# Side-chain requirements of a nanobody against an archaeal nucleotidyltransferase domain

An isoleucine on one strand of the target offers a binder two things at once: a backbone to hydrogen-bond with and a hydrophobic side chain to cover. The target is a polymerase beta nucleotidyltransferase domain-containing protein from unclassified Theionarchaea, possibly represented here by a single domain.

Target sequence: MYGSLPHFLGALLCSYHENVFNTLRLMSSGVEMDIHDIVKALNPFEAVHSIMWFGSSVRGEATEDSDIDICIIEEPGYTLKLKEKLRIIRELPEKVDVSFFHDLPLNIRQEVLQEGEIIYTKGNYYVYTLIKETDFEMVKYRRMQEEYHKEVMKRVKKRLATRR

Starting nanobody (VHH): QVQLQESGGGLVQAGGSLRLSCTVSGRTLENFLLGWFRQAAGKGREFVAAMNWGDDSTYHTDSVKGRFTISKDSAKNTMYLQMNSLKPEDTAVYYCAHTIVLIGITDESYYDNWGQGTQVTVSS

A model of the two together, with the target as the first chain:
Amino acid sequence: MYGSLPHFLGALLCSYHENVFNTLRLMSSGVEMDIHDIVKALNPFEAVHSIMWFGSSVRGEATEDSDIDICIIEEPGYTLKLKEKLRIIRELPEKVDVSFFHDLPLNIRQEVLQEGEIIYTKGNYYVYTLIKETDFEMVKYRRMQEEYHKEVMKRVKKRLATRR
Amino acid sequence: QVQLQESGGGLVQAGGSLRLSCTVSGRTLENFLLGWFRQAAGKGREFVAAMNWGDDSTYHTDSVKGRFTISKDSAKNTMYLQMNSLKPEDTAVYYCAHTIVLIGITDESYYDNWGQGTQVTVSS
């Protein structure tokens, strides 16, 4: 459904946004903090460039027991130390599962950017840059995995051919 | 701190047009939502229209779709609401509102900064 960021922002945001928003409000019944509160708690941190909402809750697949998956995209050129990460995590309720974008595996970074919703950002340009970089790295990774798989299968075939 | 100034309200006959303005001043980010809400006498405040300043996407409530158009002038830091084919039920105080939260567009509780409002009165 979501393609490049320009298509995402222009074409689908209004309708999909409302459905996901309503799902989150039902899920967080009894929670002291909603998405607005999450953004307000986090935006004072200089290290926070963007906040992404992703995972099952954004897909409309969440239940009342599901965590809310939030990914912080770090300010470019800013190195988050563990102490700062802990300060950020402490601002949020336990139901909010916080990840930092550059700590994530490549496939999860791509999921965040392709399936997630931007709930706060200092600017679109850096996010576009990350989308392009992550997609390019995924193409390279998949090619390497395919080459590795072909080599393994070649060796399995060779071993089976020499067994009698 | 973000400050908002509305203008352009007034009295108009049904079928007429008005253009509201909302000028944004103070420190803000590149990406934020500006919304128009309205409150008729004795009623709650309701969403009318909004735009994402960063990407120019716009949203309208169903009752104004096709009649109201939202636009901006970046050089003047001003959002406009062009209201055409006005009806008596459009009579309300119209508020401009600002938020850095990029979802929950129709939820007034997500907007942190509000203008003072401008009265629109549509006579039958």
């Amino acid at each position: 459904m979501y393609g490049s960021l320009p298509h995402f922002l222009g074409a689908l945001l209004c309708s999909y946004h409302e459905n996901v928003f309503n799902t989150l409000r039902l899920m967080s019944s009894g929670v002291e903090m909603d998405i607005h509160d999450i953004v307000k708690a986090l935006n004072p941190f200089e290290a926070v460039h963007s906040i992404m909402w992703f995972g099952s809750s954004v897909r409309g697949e969440a239940t009342e027991d599901s965590d809310i998956d939030i990914c912080i995209i770090e300010e470019p050129g800013y190195t988050l130390k563990l102490k700062e990460k802990l300060r950020i995590i402490r601002e949020l309720p336990e139901k909010v599962d916080v990840s930092f974008f550059h700590d994530l595996p490549l496939n999860i970074r791509q999921e965040v950017l392709q399936e997630g919703e931007i709930i706060y950002t200092k600017g679109n340009y850096y996010v576009y840059t990350l989308i392009k970089e992550t997609d390019f790295e995924m193409v390279k990774y998949r090619r390497m995995q395919e080459e590795y798989h072909k080599e393994v299968m070649k060796r399995v075939k060779k071993r089976l051919a020499t067994r009698r | 701190q973000v400050q908002l100034q509305e203008s352009g309200g007034g009295l108009v006959q049904a079928g007429g047009s008005l253009r509201l303005s909302c000028t944004v001043s103070g420190r803000t980010l590149e990406n934020f939502l500006l919304g128009w809400f309205r409150q008729a006498a004795g009623k709650g405040r309701e969403f009318v229209a909004a735009m994402n300043w960063g990407d120019d996407s716009t949203y309208h409530t169903d009752s104004v779709k096709g009649r109201f158009t939202i636009s901006k002038d970046s050089a003047k830091n001003t959002m406009y609401l062009q209201m055409n084919s006005l009806k008596p039920e459009d009579t309300a105080v119209y508020y401009c509102a600002h938020t850095i939260v990029l979802i929950g567009i129709t939820d007034e509780s997500y907007y942190d900064n509000w203008g003072q409002g401008t009265q629109v009165t549509v006579s039958s």

Numbering is sequential along each chain and follows no antibody scheme. All structures and changes in binding are computational predictions, unconfirmed by experiment.

In the starting model, that isoleucine, target Ile119, meets Leu102 and Ile103 of the binder's CDR3. Binder Ile100, Val101, Tyr110 and Asp112 engage a target helix bearing His36, Val39 and Lys40, while CDR1 lies near target Tyr120 to Asn124. Each design makes one substitution in the baseline, the best binder so far.

## 1. Valine in place of Leu102

Valine at this CDR3 position gives a far poorer predicted binder. Leucine rests against target Ile119 and Tyr120 and shares a backbone hydrogen bond with Ile119. The variant cannot be placed reliably, perhaps because valine is too short to reproduce that packing.

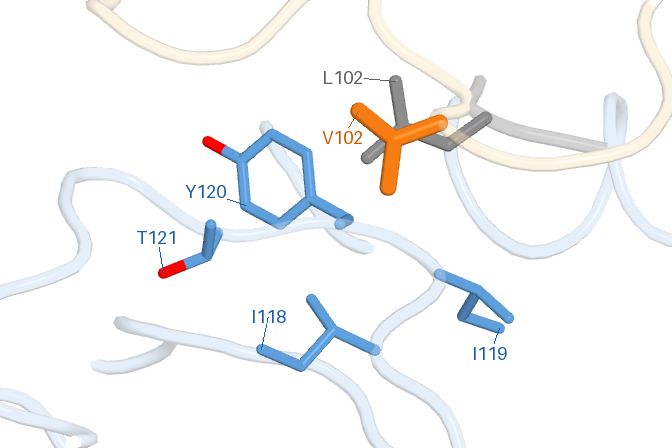
Binder Leu102 (gray) and its valine replacement (orange) are shown with target Ile118 to Thr121 (blue). Dashes in these pictures mark polar contacts in a single prediction; the discussion ignores those that don't recur across predictions.

## 2. Histidine in place of Asp112

The calculation strongly disfavors histidine here in CDR3. Aspartate hydrogen-bonds to target His36 and forms a salt bridge with Lys40, whereas the variant has no dependable pose. A mostly neutral ring presumably cannot replace the charge pairing.

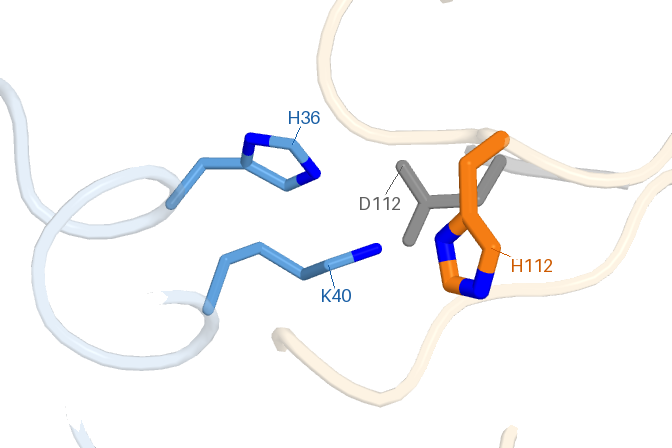
Histidine in place of Asp112 is laid onto the earlier pose, beside target His36 and Lys40.

## 3. Serine in place of Asn31

With serine in CDR1, the design is more likely to bind, by the model, and becomes the baseline. Asparagine contacts target Thr121 and hydrogen-bonds to Asn124; serine only grazes that stretch. The nanobody repositions, and the backbone of its Gly54 gains a hydrogen bond to target Asn124. The smaller side chain may make room for this arrangement.

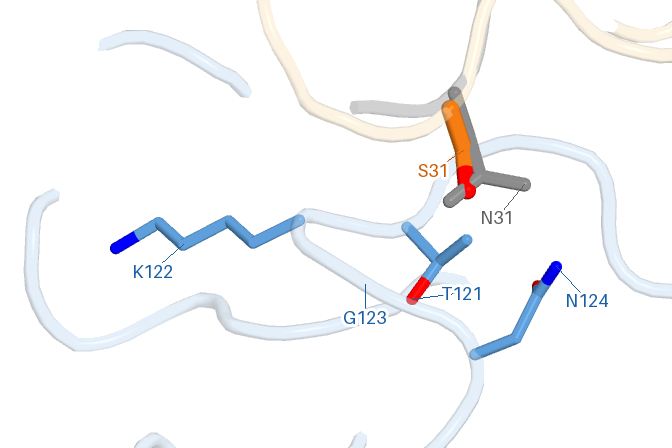
Serine in place of Asn31 appears with target Thr121 to Asn124.

## 4. Lysine in place of Glu30

This charge reversal in CDR1 is heavily disfavored by the calculation. Glutamate only brushes target Lys122 and Gly123, yet the variant yields no trustworthy pose. Longer-range attraction to that target lysine may have turned into repulsion.

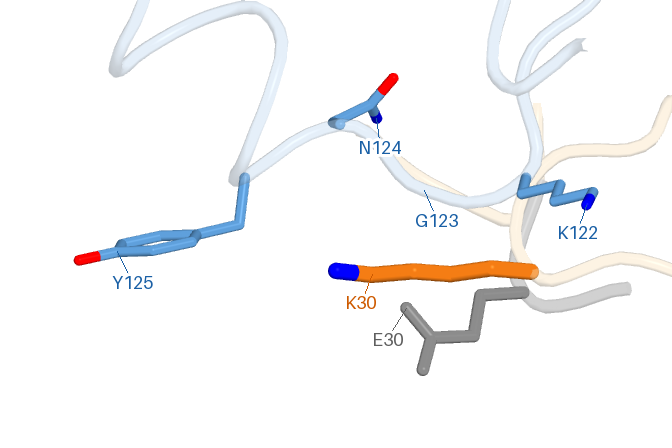
Lysine in place of Glu30 is overlaid on the earlier pose, near target Lys122 to Tyr125.

## 5. Leucine in place of Tyr59

Leucine at this CDR2 position makes a poorer predicted binder. Neither the baseline tyrosine nor the leucine holds a consistent target contact. The pose changes, and binder Tyr110 gains packing against target Arg25 and a backbone hydrogen bond to His36, so the contacts do not explain the decline.

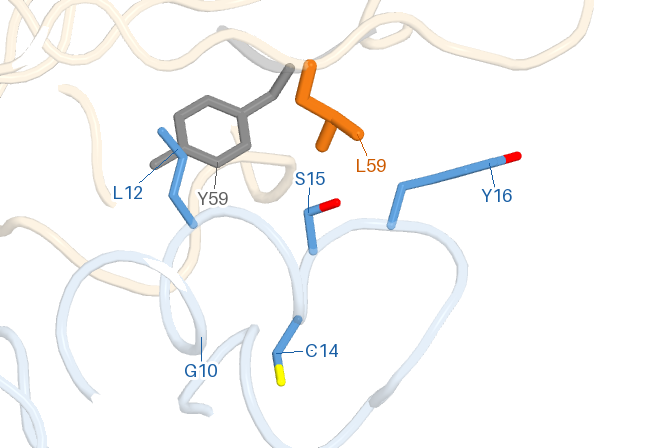
Leucine in place of Tyr59 is drawn with target Cys14, Ser15 and Tyr16.

## 6. Proline in place of Gly54

By the model, proline here in CDR2 leaves the design much less likely to bind. Glycine's backbone hydrogen bond to target Asn124 gives way to a faint contact in an altered pose. Proline lacks an amide hydrogen and restricts backbone angles, either of which could undermine that bond.

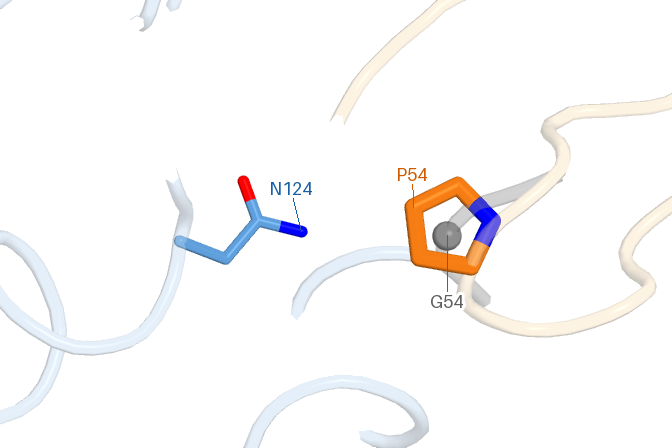
Proline in place of Gly54 is shown by target Asn124, with the old binder laid onto the new pose.

## 7. Phenylalanine in place of Leu102

The calculation strongly disfavors this aromatic substitution. The baseline leucine nestles against target Ile118, Ile119 and Tyr120. Phenylalanine keeps both isoleucine contacts and the backbone bond, but trades target Tyr120 for Thr121 as the binder moves. Its broad, rigid ring seems a poor fit for this strand.

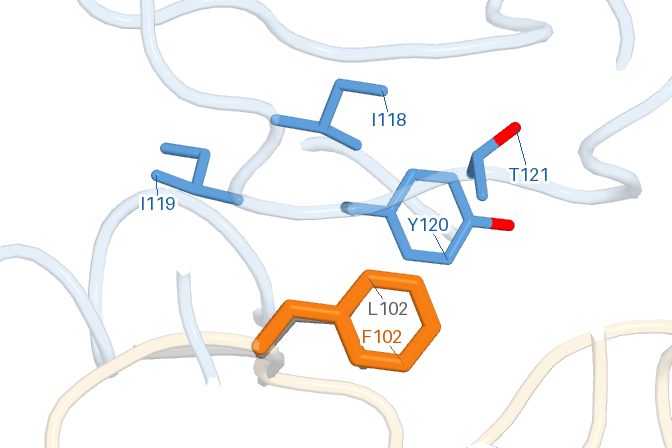
Phenylalanine in place of Leu102 appears with target Ile118 to Thr121.

## 8. Isoleucine in place of Leu102

Leucine's isomer gives a far poorer predicted binder. The backbone bond and packing against target Ile118 and Ile119 survive, but Tyr120 is again lost. In the shifted pose, binder Thr106 hydrogen-bonds to target Glu18 and binder Asp112 presses against target His36, without compensating. Since the isomers are equal in size, the position of the branch probably matters.

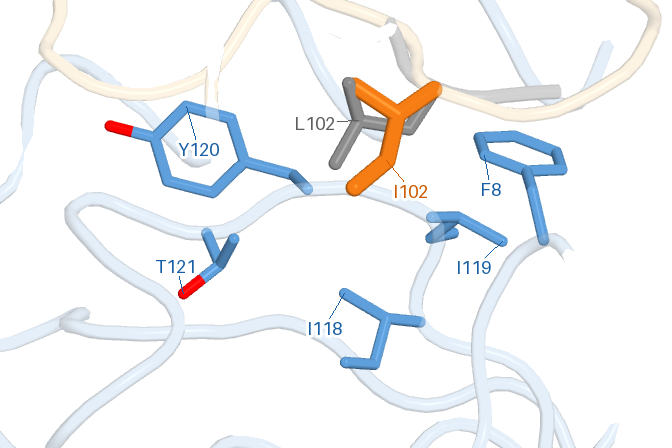
Isoleucine in place of Leu102 is drawn with target Phe8 and Ile118 to Thr121.

## 9. Tryptophan in place of Glu30

Tryptophan makes the nanobody much less likely to bind, by the model. The ring settles on target Gly123 and the pose moves. Tryptophan and lysine both remove a negative charge near target Lys122, suggesting that the charge is worth more than added packing.

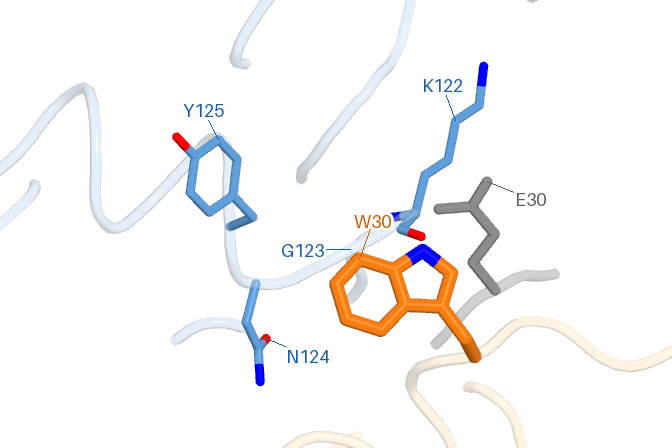
Tryptophan in place of Glu30 is shown with target Lys122 to Tyr125.

## 10. Leucine in place of Ser57

Predicted binding is essentially unchanged by this CDR2 substitution, and serine stays. Serine has no persistent target partner, while leucine reaches target Leu13 in a shifted pose. The extra hydrophobic contact brings no evident benefit.

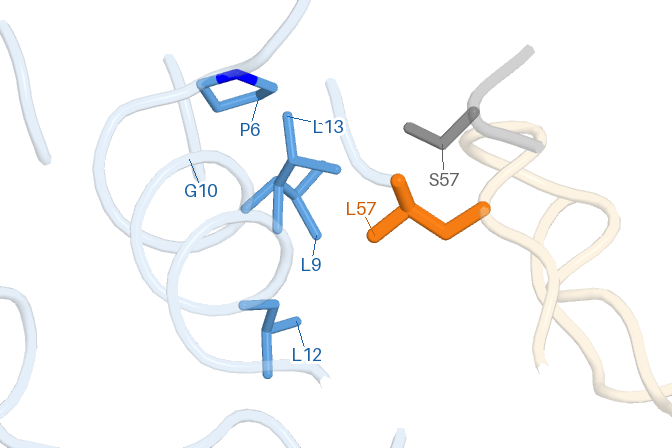
Leucine in place of Ser57 appears with target Leu9, Leu12 and Leu13.

## 11. Methionine in place of Gly54

Methionine is sharply disfavored by the calculation. It lies against target Asn124, but the binder moves and the backbone hydrogen bond disappears. Methionine has an amide hydrogen, unlike proline, so the shared problem is more plausibly bulk or reduced backbone freedom.

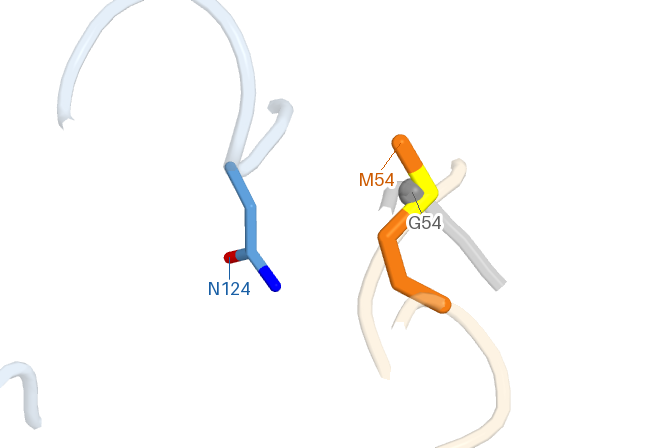
Methionine in place of Gly54 is drawn beside target Asn124.

## 12. Lysine in place of Gly54

A far poorer predicted binder results from lysine at the same position. No reliable pose shows what becomes of the bond to target Asn124. Three dissimilar replacements now point to a need for glycine's smallness or flexibility.

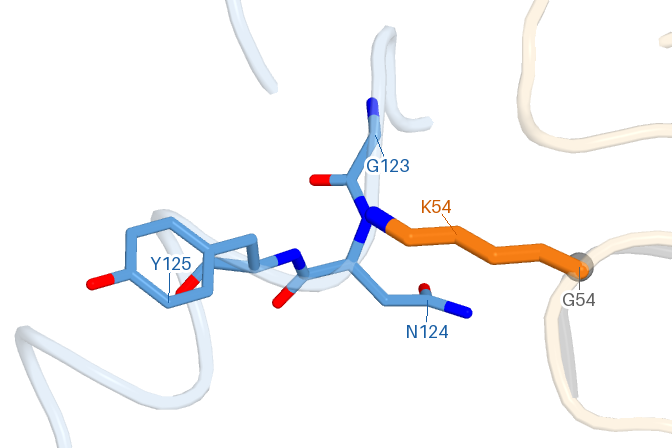
Lysine in place of Gly54 is laid onto the earlier pose, with target Gly123 to Tyr125.

## 13. Methionine in place of Leu102

With methionine, the design is less likely to bind, by the model, though the drop is smaller than for the earlier substitutions here. The pose shifts, but all of leucine's contacts remain and target Tyr16 is added. Keeping target Tyr120 may soften the loss, while ordering a more flexible chain may carry a cost.

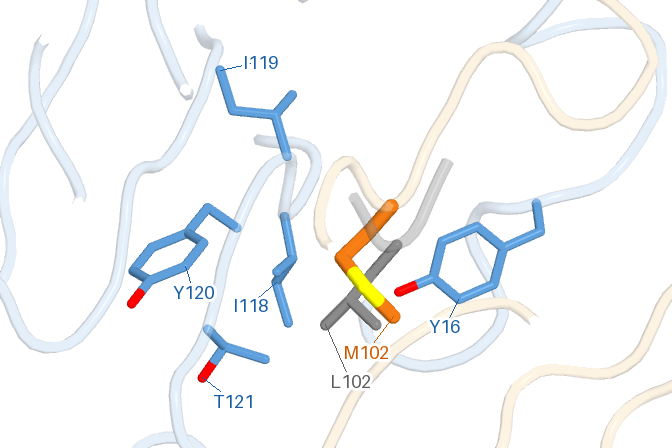
Methionine in place of Leu102 appears with target Tyr16 and Ile118 to Thr121.

## 14. Histidine in place of Ser31

The calculation heavily disfavors histidine at this CDR1 position. It contacts target Thr121, Gly123 and Asn124 more fully than serine does. As the pose changes, binder Tyr59 reaches target Leu13 and binder Tyr110 gains a backbone bond to target His36, but binder Gly54 loses its bond to target Asn124. That bond is also absent with asparagine at position 31, suggesting that it needs a small residue there.

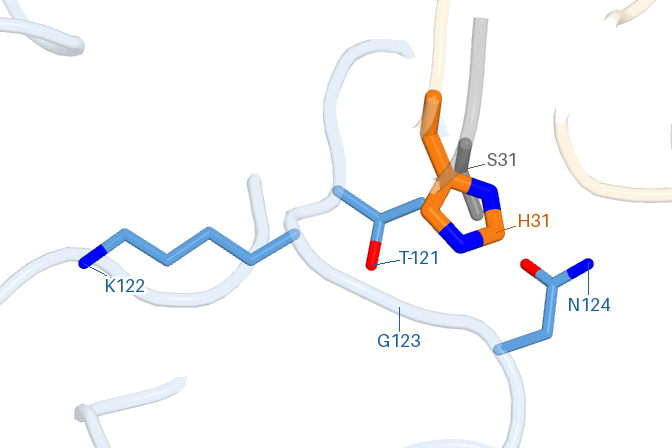
Histidine in place of Ser31 is shown with target Thr121 to Asn124.

## 15. Serine in place of Leu102

Serine produces a much poorer predicted binder. The variant has no credible placement, and a small polar side chain probably cannot cover target Ile118, Ile119 and Tyr120 as leucine does.

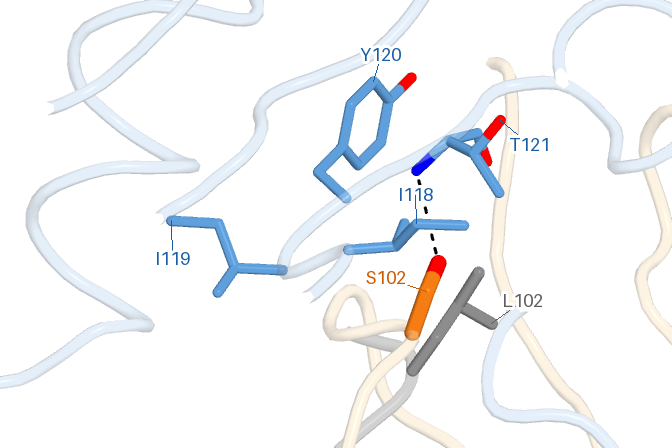
Serine in place of Leu102 is drawn with target Ile118 to Thr121.

## 16. Arginine in place of Asp107

This charge reversal in CDR3 is favored by the calculation and joins Ser31 in the baseline. Aspartate forms a salt bridge with target Arg25 in the starting model, but has no stable contact once Ser31 is present. Arginine just skims target Phe21 and Arg25, while the pose adjusts and binder Asp112 gains packing against target His36. The benefit may be indirect, since arginine's own contacts do not account for it.

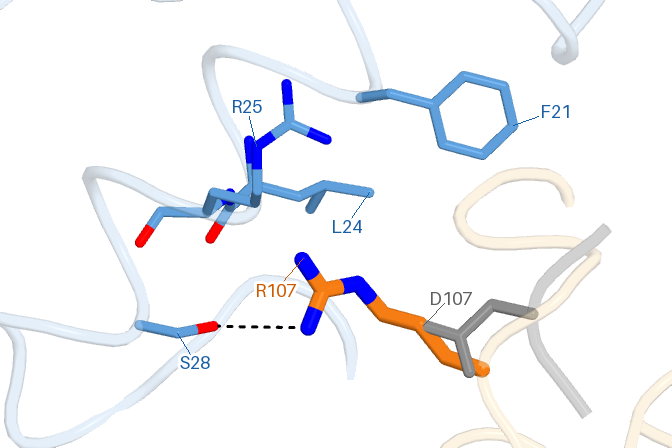
Arginine in place of Asp107 appears with target Phe21, Leu24, Arg25 and Ser28.

## 17. Threonine in place of Arg107

The threonine design is about as likely to bind, by the model, so arginine is retained. The light contact with target Arg25 remains, and that with Phe21 goes. Neither length nor positive charge appears essential here.

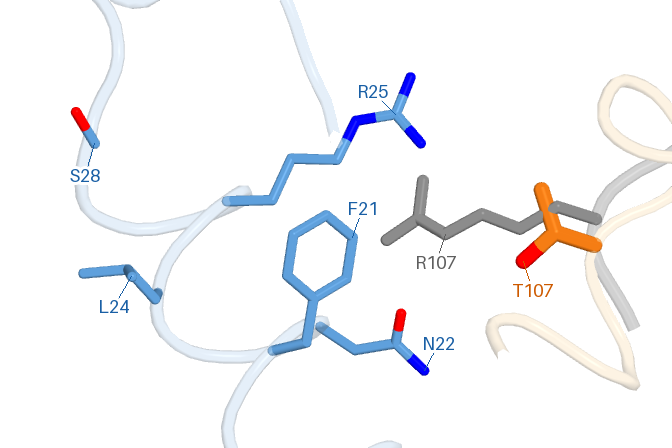
Threonine in place of Arg107 is shown with target Phe21, Asn22 and Arg25.

## 18. Threonine in place of Ile103

The calculation is indifferent to this CDR3 substitution, and the baseline keeps isoleucine. Isoleucine sits against target Ile35, Trp53 and Ile119, whereas threonine meets target Phe21 and Ile119. Binder Asp112 also loses its packing against target His36. Threonine's similar branching may preserve enough of the fit.

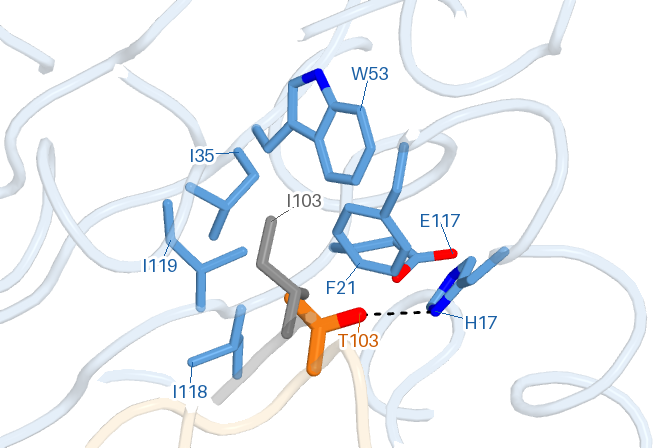
Threonine in place of Ile103 is drawn with target Phe21, Ile35, Trp53 and Ile119.

## What the target asks of a binder

The best design carries serine in place of Asn31 and arginine in place of Asp107. It is a far better predicted binder than the starting nanobody, with a confidently modelled interface.

Final sequence: QVQLQESGGGLVQAGGSLRLSCTVSGRTLESFLLGWFRQAAGKGREFVAAMNWGDDSTYHTDSVKGRFTISKDSAKNTMYLQMNSLKPEDTAVYYCAHTIVLIGITRESYYDNWGQGTQVTVSS

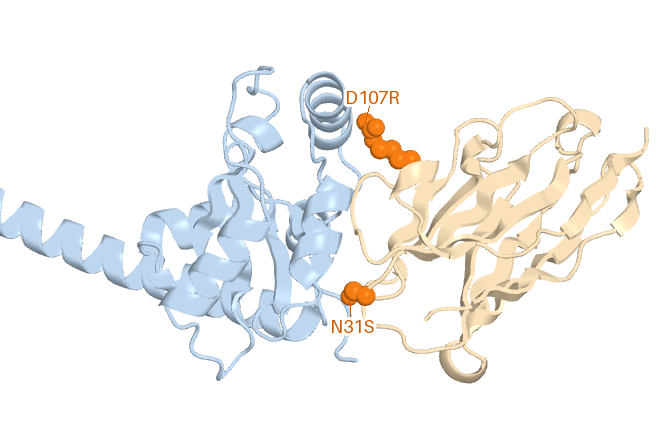
The final complex shows the target in pale blue and the binder in pale orange, with binder Ser31 and Arg107 as orange spheres.

CDR3 carries most of the modelled interface. The predictions favor leucine at binder position 102, backbone-bonded to target Ile119 and packed against Tyr120, and aspartate at 112, facing target His36 and Lys40. Binder Leu29, Ile100, Val101, Ile105 and Tyr110 add packing, although no substitution tests them.

Near the target loop from Lys122 to Asn124, the calculation prefers an acidic residue at binder position 30, a small one at 31 and glycine at 54. It also prefers tyrosine to leucine at 59, which meets target Tyr16 in the final model. Arginine and threonine fare similarly at 107, and leucine at 57 and threonine at 103 are tolerated.

The predictions argue against reshaping binder Leu102, removing the negative charge at 30 or 112, or adding bulk at 31 or 54, even where the replacement makes new contacts.